An aspartate, with an arginine two places along, sits in a loop just past a helix of the target, a cystatin domain-containing protein from Gammaproteobacteria. The binder is a nanobody, numbered sequentially rather than by an antibody scheme. Every structure and binding outcome here is a computed estimate, and none has been measured.

Target sequence: MTQENPICSSKNLVGGWSKKEMTSQAQEALDFALNSMVTDARLTKVLSVYSQVVNGVNYAIEFEMDNGEVYHTIVYRALDGEMSLSQPVERGKVCS

Starting nanobody: QVQLQESGGGLVQAGGSLRLSCAASGQTFRLSRMGWFRQAPGKEREFVALINLRYGFTYYADSVQGRFTISRDNAETTVYLQMNSLKPEDTAVYYCAALLNLSSRRARSYDYWGQGTQVTVSS

Backbone model:
């Protein structure tokens, strides 16, 4: 499959993903994902934030750690504020 | 300051079970992670299990995955290690450890340690 990742086509807003600035809710999602990691590395910067409105919000966040590696995460935040990972935090960008 | 007190160690036959407890006291609101390490005679202290106190994420060494379960008391800063299907190679002194920062499998990264509790698994 050579199709573009739907997250990376963020201009499609209907049922789709949108590129966003870091908000307080997105920061909470990132904090949740960081707490799921076992690492001595520390966050150095956030590279991108994407969100998708569902029954709640899905956040896709790319970030860099001080070990020189890039990671991404997809965090679901339910309407009641409970969060869960769609997958473990993975190395690499979501958009390649 | 944080103090850690282990309990629950002892002698058990192979295939048996034990439950270790670690009670934290003092400035426990500062803790982010608690976990268990173990040390057999003549060996380096090795990682066993870890729990994130805020969100409850858990991590295990490969050698104990599926046999050991780390958990916590919702009301207190007490962490448990349920050890099932014990093997003679699980024989070691088990140490509770606590960390203020993000998770690490490295013993040297931990800020607070208990005194240890002996677990002996006989064949």
């Amino acid at each position: 499959m050579t199709q573009e990742n739907p997250i990376c086509s963020s201009k499609n807003l209907v049922g789709g993903w949108s590129k966003k600035e870091m908000t307080s809710q997105a920061q909470e999602a990132l904090d949740f994902a960081l707490n799921s990691m076992v690492t001595d590395a520390r966050l150095t910067k956030v590279l991108s934030v994407y969100s998708q409105v569902v029954n709640g919000v899905n956040y896709a966040i790319e970030f860099e750690m001080d070990n020189g590696e890039v990671y991404h995460t997809i965090v679901y935040r339910a309407l009641d504020g409970e969060m869960s990972l769609s997958q473990p935090v993975e190395r690499g960008k979501v958009c390649s | 300051q944080v103090q850690l007190q282990e309990s629950g160690g002892g002698l058990v036959q192979a295939g048996g079970s034990l439950r270790l407890s670690c009670a934290a006291s003092g400035q426990t609101f500062r803790l982010s992670r608690m976990g268990w390490f173990r040390q057999a005679p003549g060996k380096e202290r090795e990682f066993v299990a870890l729990i994130n106190l805020r969100y409850g994420f858990t991590y295990y060494a490969d050698s104990v995955q599926g046999r050991f379960t780390i958990s916590r008391d919702n009301a207190e800063t007490t962490v448990y290690l349920q050890m099932n299907s014990l093997k003679p190679e699980d024989t070691a002194v088990y140490y509770c450890a606590a960390l203020l920062n993000l998770s690490s499998r490295r013993a040297r990264s931990y800020d607070y340690w208990g005194q240890g509790t002996q677990v002996t698994v006989s064949s």

Each candidate mutates the best design so far and is compared with it. The starting nanobody has no reliable pose, so its residues have no assignable contacts.

## Candidate 1

Does p.Ser104Asn, which puts a larger polar side chain in CDR3, help, hurt or make no difference?

It is predicted to hurt. The pose stays uncertain, so no contact explains the loss.

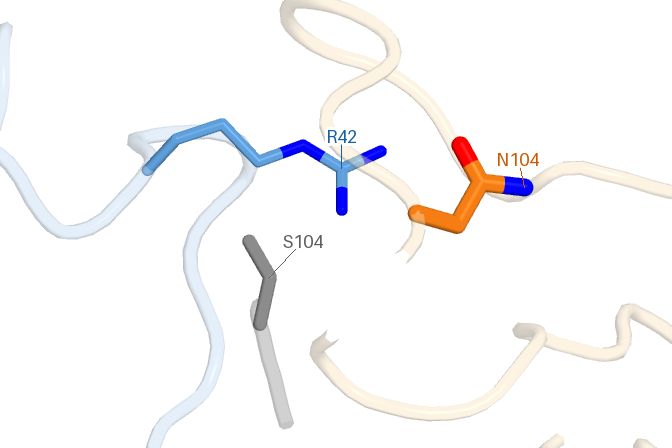
The mutation p.Ser104Asn with target Arg42, old binder overlaid on the new pose; close-ups show old side chains gray, new ones orange and target residues blue. These views use one predicted model apiece and draw its polar contacts as dashes; the description keeps to bonds found in a majority of the models.

## Candidate 2

What is expected of p.Leu50Phe in CDR2 with p.Leu102Thr and p.Arg105Leu in CDR3?

Binding is likely impaired. No dependable pose emerges, and the three effects cannot be separated.

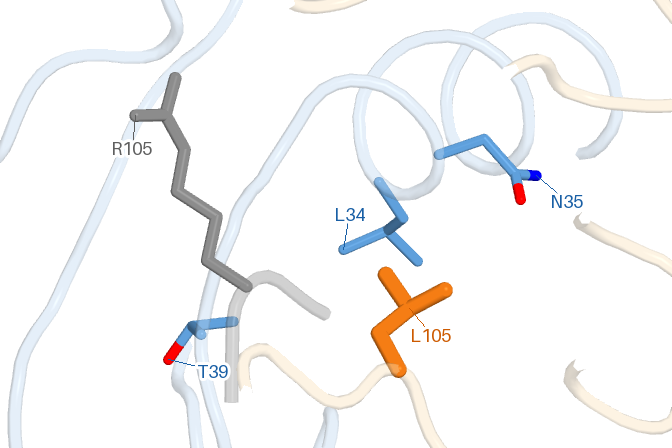
The mutation p.Arg105Leu with target Leu34, Asn35 and Thr39, old binder overlaid on the new pose.

## Candidate 3

Do p.Asn52Asp in CDR2 and p.Asn101Asp and p.Arg105Ile in CDR3 hurt binding?

Yes, the prediction is weaker. All three make the nanobody more negative, but without a trustworthy pose, charge is only a guess at the cause.

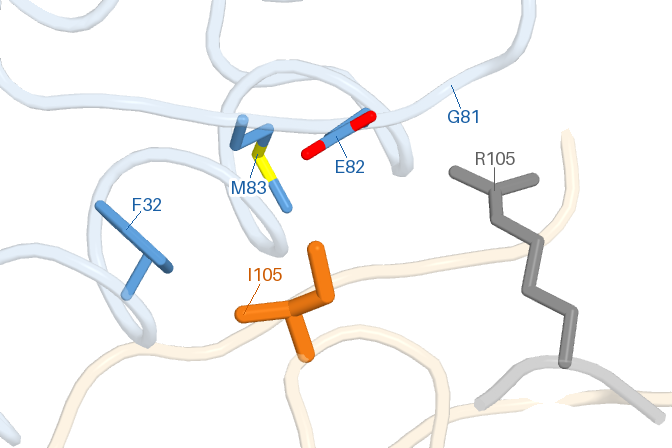
The mutation p.Arg105Ile with target Phe32, Gly81, Glu82 and Met83, old binder overlaid on the new pose.

## Candidate 4

True or false: p.Phe57Lys, trading a CDR2 aromatic ring for a positive charge, strengthens binding?

False; predicted binding weakens. The nanobody still has no settled position from which to read a reason.

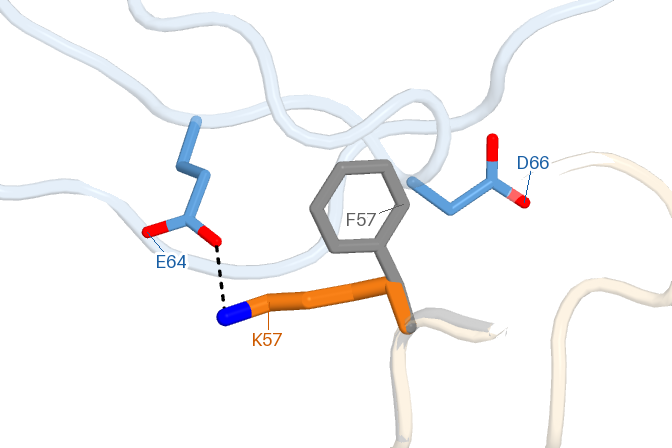
The mutation p.Phe57Lys with target Glu64 and Asp66, old binder overlaid on the new pose.

## Candidate 5

Is p.Arg105Val, a short hydrophobic replacement in CDR3, helpful, harmful or neutral?

Harmful, by prediction, and the pose remains unresolved. All three candidates with a hydrophobic residue here fare worse, though only this one isolates the position.

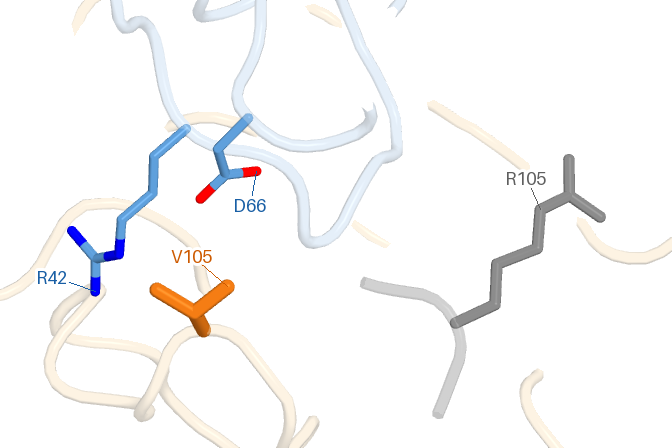
The mutation p.Arg105Val with target Arg42 and Asp66, old binder overlaid on the new pose.

## Candidate 6

How should p.Asn52Ser in CDR2 with p.Asn101Arg and p.Ser104Gly in CDR3 affect binding?

It is likely much improved, and this becomes the best design so far. A confident pose appears. The binder's Ser52 hydrogen-bonds to target Asn35, including its backbone. The backbone of Gly104 bonds to target Asp40 and to the backbone of Thr39, while binder Arg101 packs against target Arg42 despite their like charges.

Glycine's flexibility and lack of a side chain may let CDR3 lie close along the target loop, but no single mutation can take the credit.

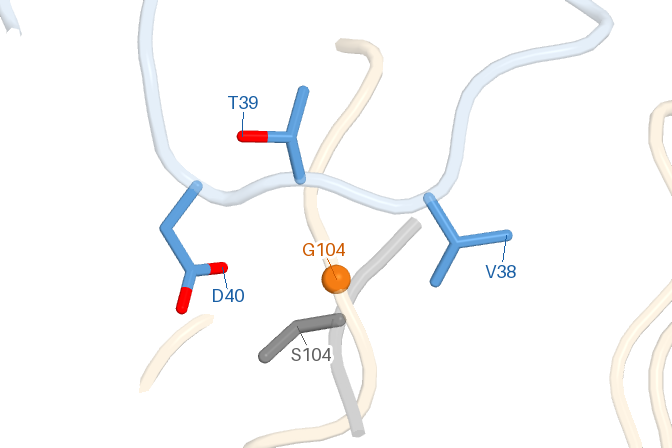
The mutation p.Ser104Gly with target Val38, Thr39 and Asp40.

## Candidate 7

The binder's Leu102, in CDR3, rests against Leu34 and Asn35 of the target helix. Does p.Leu102His hurt binding?

Yes, predicted binding falls sharply and the confident pose is lost. A polar, rigid imidazole probably cannot reproduce leucine's hydrophobic fit against target Leu34.

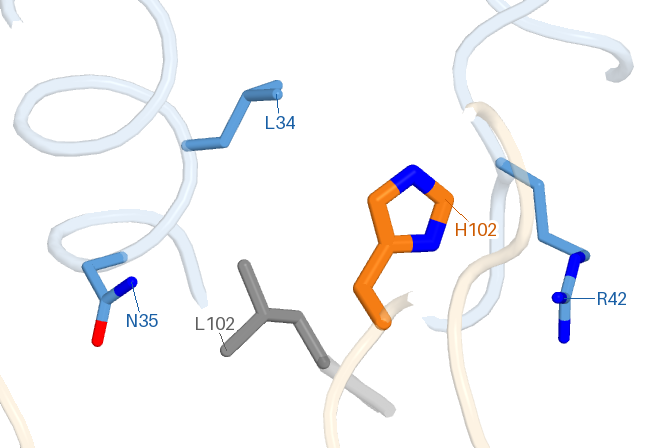
The mutation p.Leu102His with target Leu34, Asn35 and Arg42, overlaid on the earlier pose.

## Candidate 8

In the binder, Arg30 (CDR1) and Tyr110 (CDR3) make no steady target contact, while Ser103 (CDR3) grazes target Thr39 and Asp40. Is it true that p.Arg30Ser, p.Ser103Ala and p.Tyr110Trp strengthen binding?

False; predicted binding is far weaker, with no reliable pose. Such sparse contacts do not explain the loss, though these residues might support the shape of the loops.

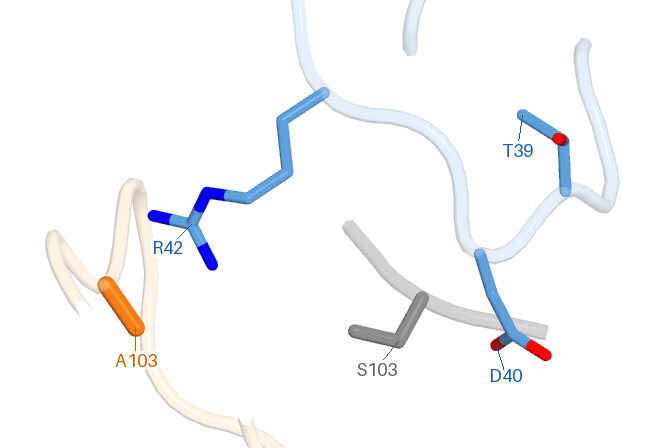
The mutation p.Ser103Ala with target Thr39, Asp40 and Arg42, overlaid on the earlier pose.

## Candidate 9

The binder's Arg33 (CDR1) hydrogen-bonds to the target backbone at Asn35 and Met37. Its Tyr59 (CDR2) bonds to the backbone of target Ser36 and packs against Val38, while Leu102 meets the helix. Do p.Arg33Lys, p.Tyr59Met and p.Leu102Asp help, hurt or change nothing?

They hurt badly in the prediction, and the pose becomes uncertain. Lysine lacks arginine's forked set of hydrogen-bond donors, methionine lacks the ring and hydroxyl, and aspartate brings charge to a hydrophobic contact. Any of these could be responsible.

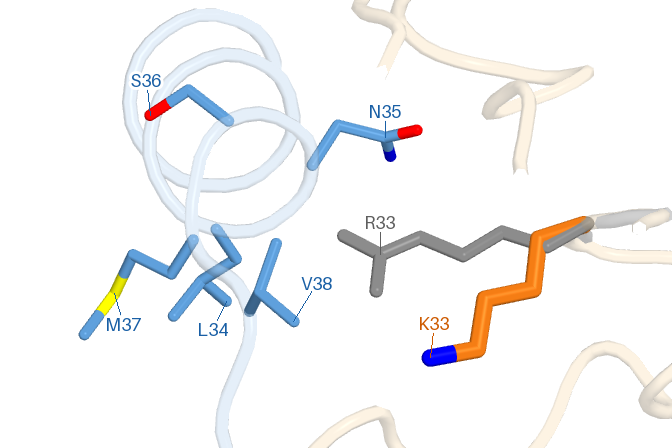
The mutation p.Arg33Lys with target Leu34 through Val38, overlaid on the earlier pose.

## Candidate 10

The binder's Tyr59 touches target Ser36 and Val38, its Arg101 lies against Arg42, and its Ser103 brushes the target loop. What outcome is expected from p.Tyr59Phe, p.Arg101Asn and p.Ser103Gly?

Binding is likely much impaired, and no firm pose remains. Losing the tyrosine hydroxyl, shortening residue 101 or loosening CDR3 could each contribute. Removing the like-charge pair is evidently not enough to offset the damage.

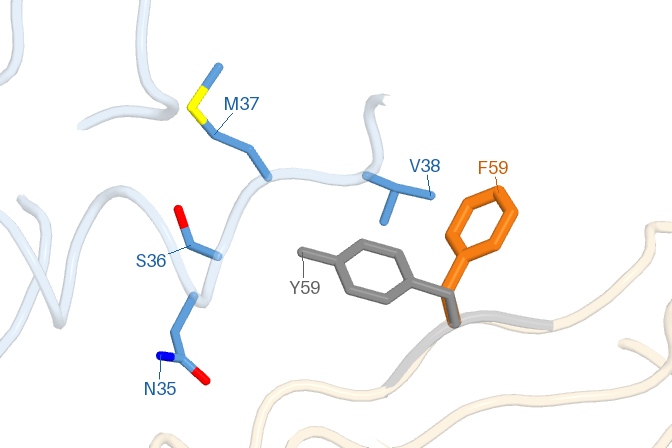
The mutation p.Tyr59Phe with target Asn35 through Val38, overlaid on the earlier pose.

## Candidate 11

The binder's Arg33 holds the target backbone, Phe57 covers target Phe32, Asn35 and Ser36, and Arg106 (CDR3) packs against Asp40 and forms a salt bridge with it. Do p.Arg33Leu, p.Phe57Glu and p.Arg106Tyr hurt binding?

Yes, severely, according to the model, which no longer places the nanobody confidently. Hydrogen-bond donors, aromatic packing and a charge pair go at once, so the likely causes cannot be untangled.

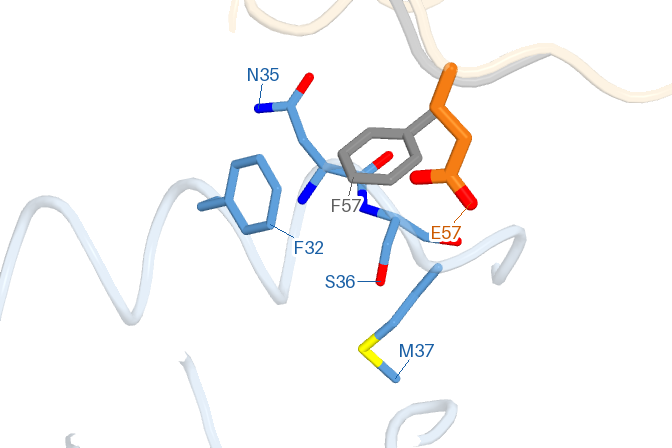
The mutation p.Phe57Glu with target Phe32, Asn35, Ser36 and Met37, overlaid on the earlier pose.

## Candidate 12

The binder's Phe57 and Leu102 both lean on the target helix, and its Ser103 skims Thr39 and Asp40. True or false: p.Phe57Ser, p.Leu102Ile and p.Ser103Asp strengthen binding?

False; expected binding drops steeply and the pose is unreliable. Serine offers little packing surface, isoleucine branches differently from leucine, and the new aspartate may repel target Asp40. None is tested alone.

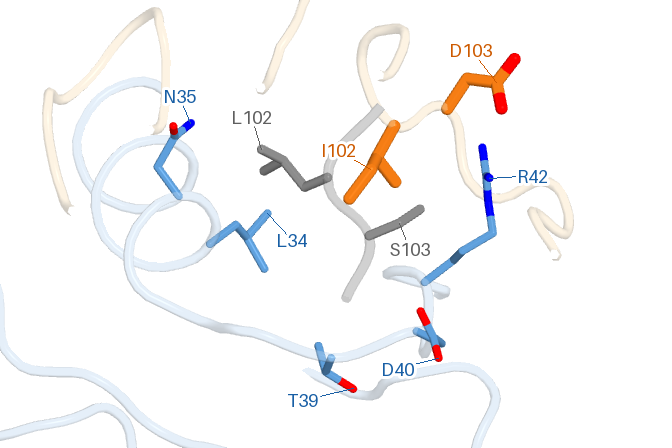
The mutations p.Leu102Ile and p.Ser103Asp with target Leu34, Asn35, Thr39, Asp40 and Arg42, overlaid on the earlier pose.

## Candidate 13

The binder's Leu99, early in CDR3, has no steady target contact. Is p.Leu99Asp helpful, harmful or neutral?

It is predicted to help and is carried forward. Asp99 makes no steady contact either, but the backbone of binder Arg106 gains a hydrogen bond to target Asp40. The effect seems indirect, perhaps a better arrangement of the arginine-rich CDR3.

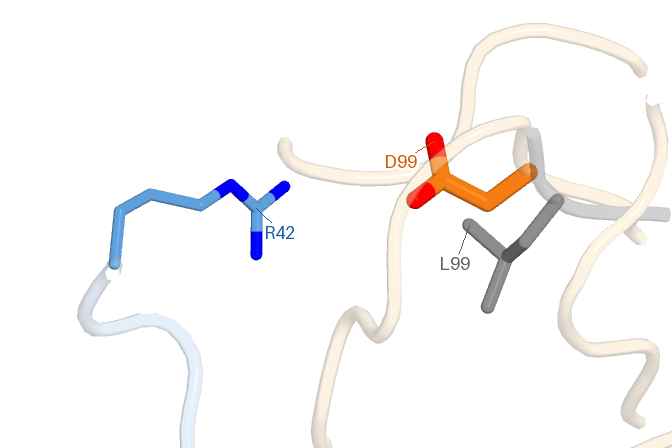
The mutation p.Leu99Asp with target Arg42.

## Candidate 14

The binder's Arg54, in CDR2, only just reaches target Asn35. How is p.Arg54Lys expected to compare?

Binding is likely improved, making this the best design so far. Lys54 touches Asn35 just as lightly. Elsewhere, the backbone of binder Arg105 gains a hydrogen bond to target Asp40, while Arg106 loses its salt bridge there. That bridge therefore seems dispensable, although the local contacts do not explain the gain.

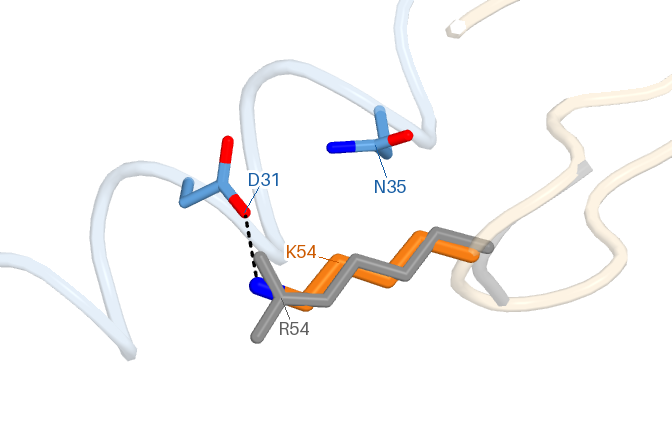
The mutation p.Arg54Lys with target Asp31 and Asn35.

## Candidate 15

The binder's Ser109, in CDR3, hydrogen-bonds to target Asp40. Does p.Ser109Phe hurt binding?

Yes, the predicted loss is large. Phe109 packs against Asp40 but cannot replace the hydroxyl's bond. The backbones of binder Arg105 and Arg106 also lose their bonds to Asp40, although the Arg106 salt bridge returns. The ring probably disrupts a hydrogen-bond network that matters more than the charge pair.

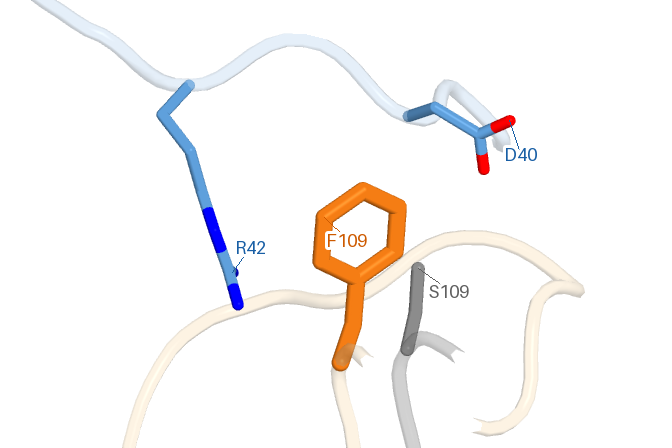
The mutation p.Ser109Phe with target Asp40 and Arg42.

## Candidate 16

The binder's Phe57 lies against target Phe32, Asn35 and Ser36. Is it true that p.Phe57Pro strengthens binding?

False; modelled binding is much weaker, and confidence in the pose vanishes. Proline may distort CDR2, but since candidates with lysine, glutamate or serine here also fare worse, losing the aromatic ring is the likelier common cause.

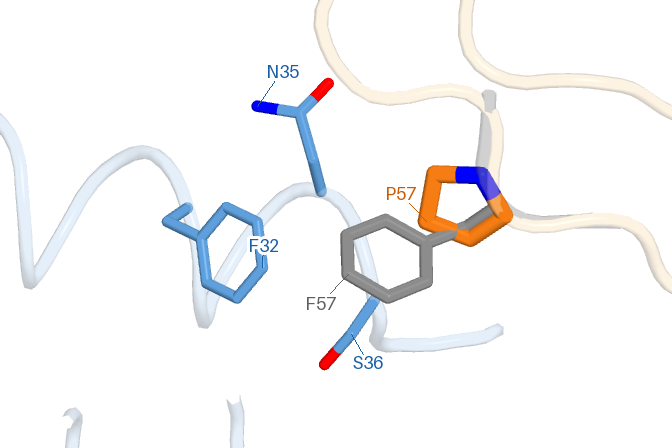
The mutation p.Phe57Pro with target Phe32, Asn35 and Ser36, overlaid on the earlier pose.

## What the target wants

The best design overall is candidate 14, carrying p.Asn52Ser, p.Arg54Lys, p.Leu99Asp, p.Asn101Arg and p.Ser104Gly. It has a confident pose and far better predicted binding than the start.

Final nanobody: QVQLQESGGGLVQAGGSLRLSCAASGQTFRLSRMGWFRQAPGKEREFVALISLKYGFTYYADSVQGRFTISRDNAETTVYLQMNSLKPEDTAVYYCAADLRLSGRRARSYDYWGQGTQVTVSS

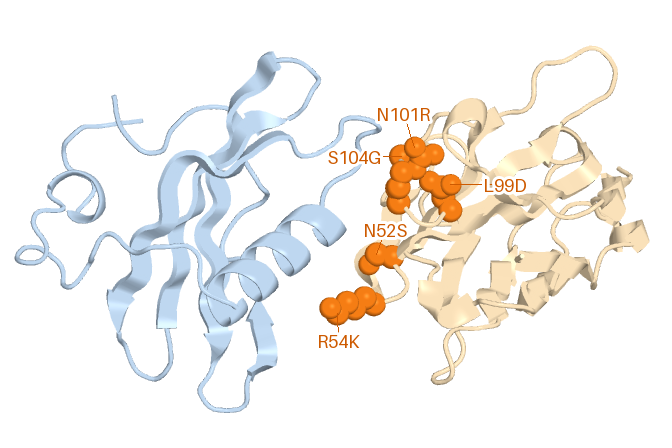
The final complex, with the target pale blue, the binder pale orange and side chains that differ from the start as orange spheres.

At the target loop, the predictions favor surrounding Asp40 with hydrogen-bond donors: the binder's backbone at Gly104, Arg105 and Arg106, and the small hydroxyl of Ser109. Gly104 also pairs with the backbone of target Thr39. Binder Ser103 bonds to target Arg42, and Arg101 is tolerated beside it.

Along the helix, they favor aromatic and hydrophobic packing. The binder's Tyr55 and Phe57 cover target Phe32 and Asn35, with Tyr55 reaching Met83, while Leu102 fits against Leu34 and the small Ser52 against Asn35. Just beyond, binder Tyr59 and Arg105 pack against target Val38, and Arg33 donates hydrogen bonds to the backbone of Asn35 and Met37. Away from close contact, Asp99 and Lys54 are preferred in the binder.

The predictions argue against bulk at binder position 109, a polar replacement for Leu102, removal of the Phe57 ring and a hydrophobic residue at 105. They also favor keeping the hydrogen bonds around target Asp40 over trading them for a salt bridge.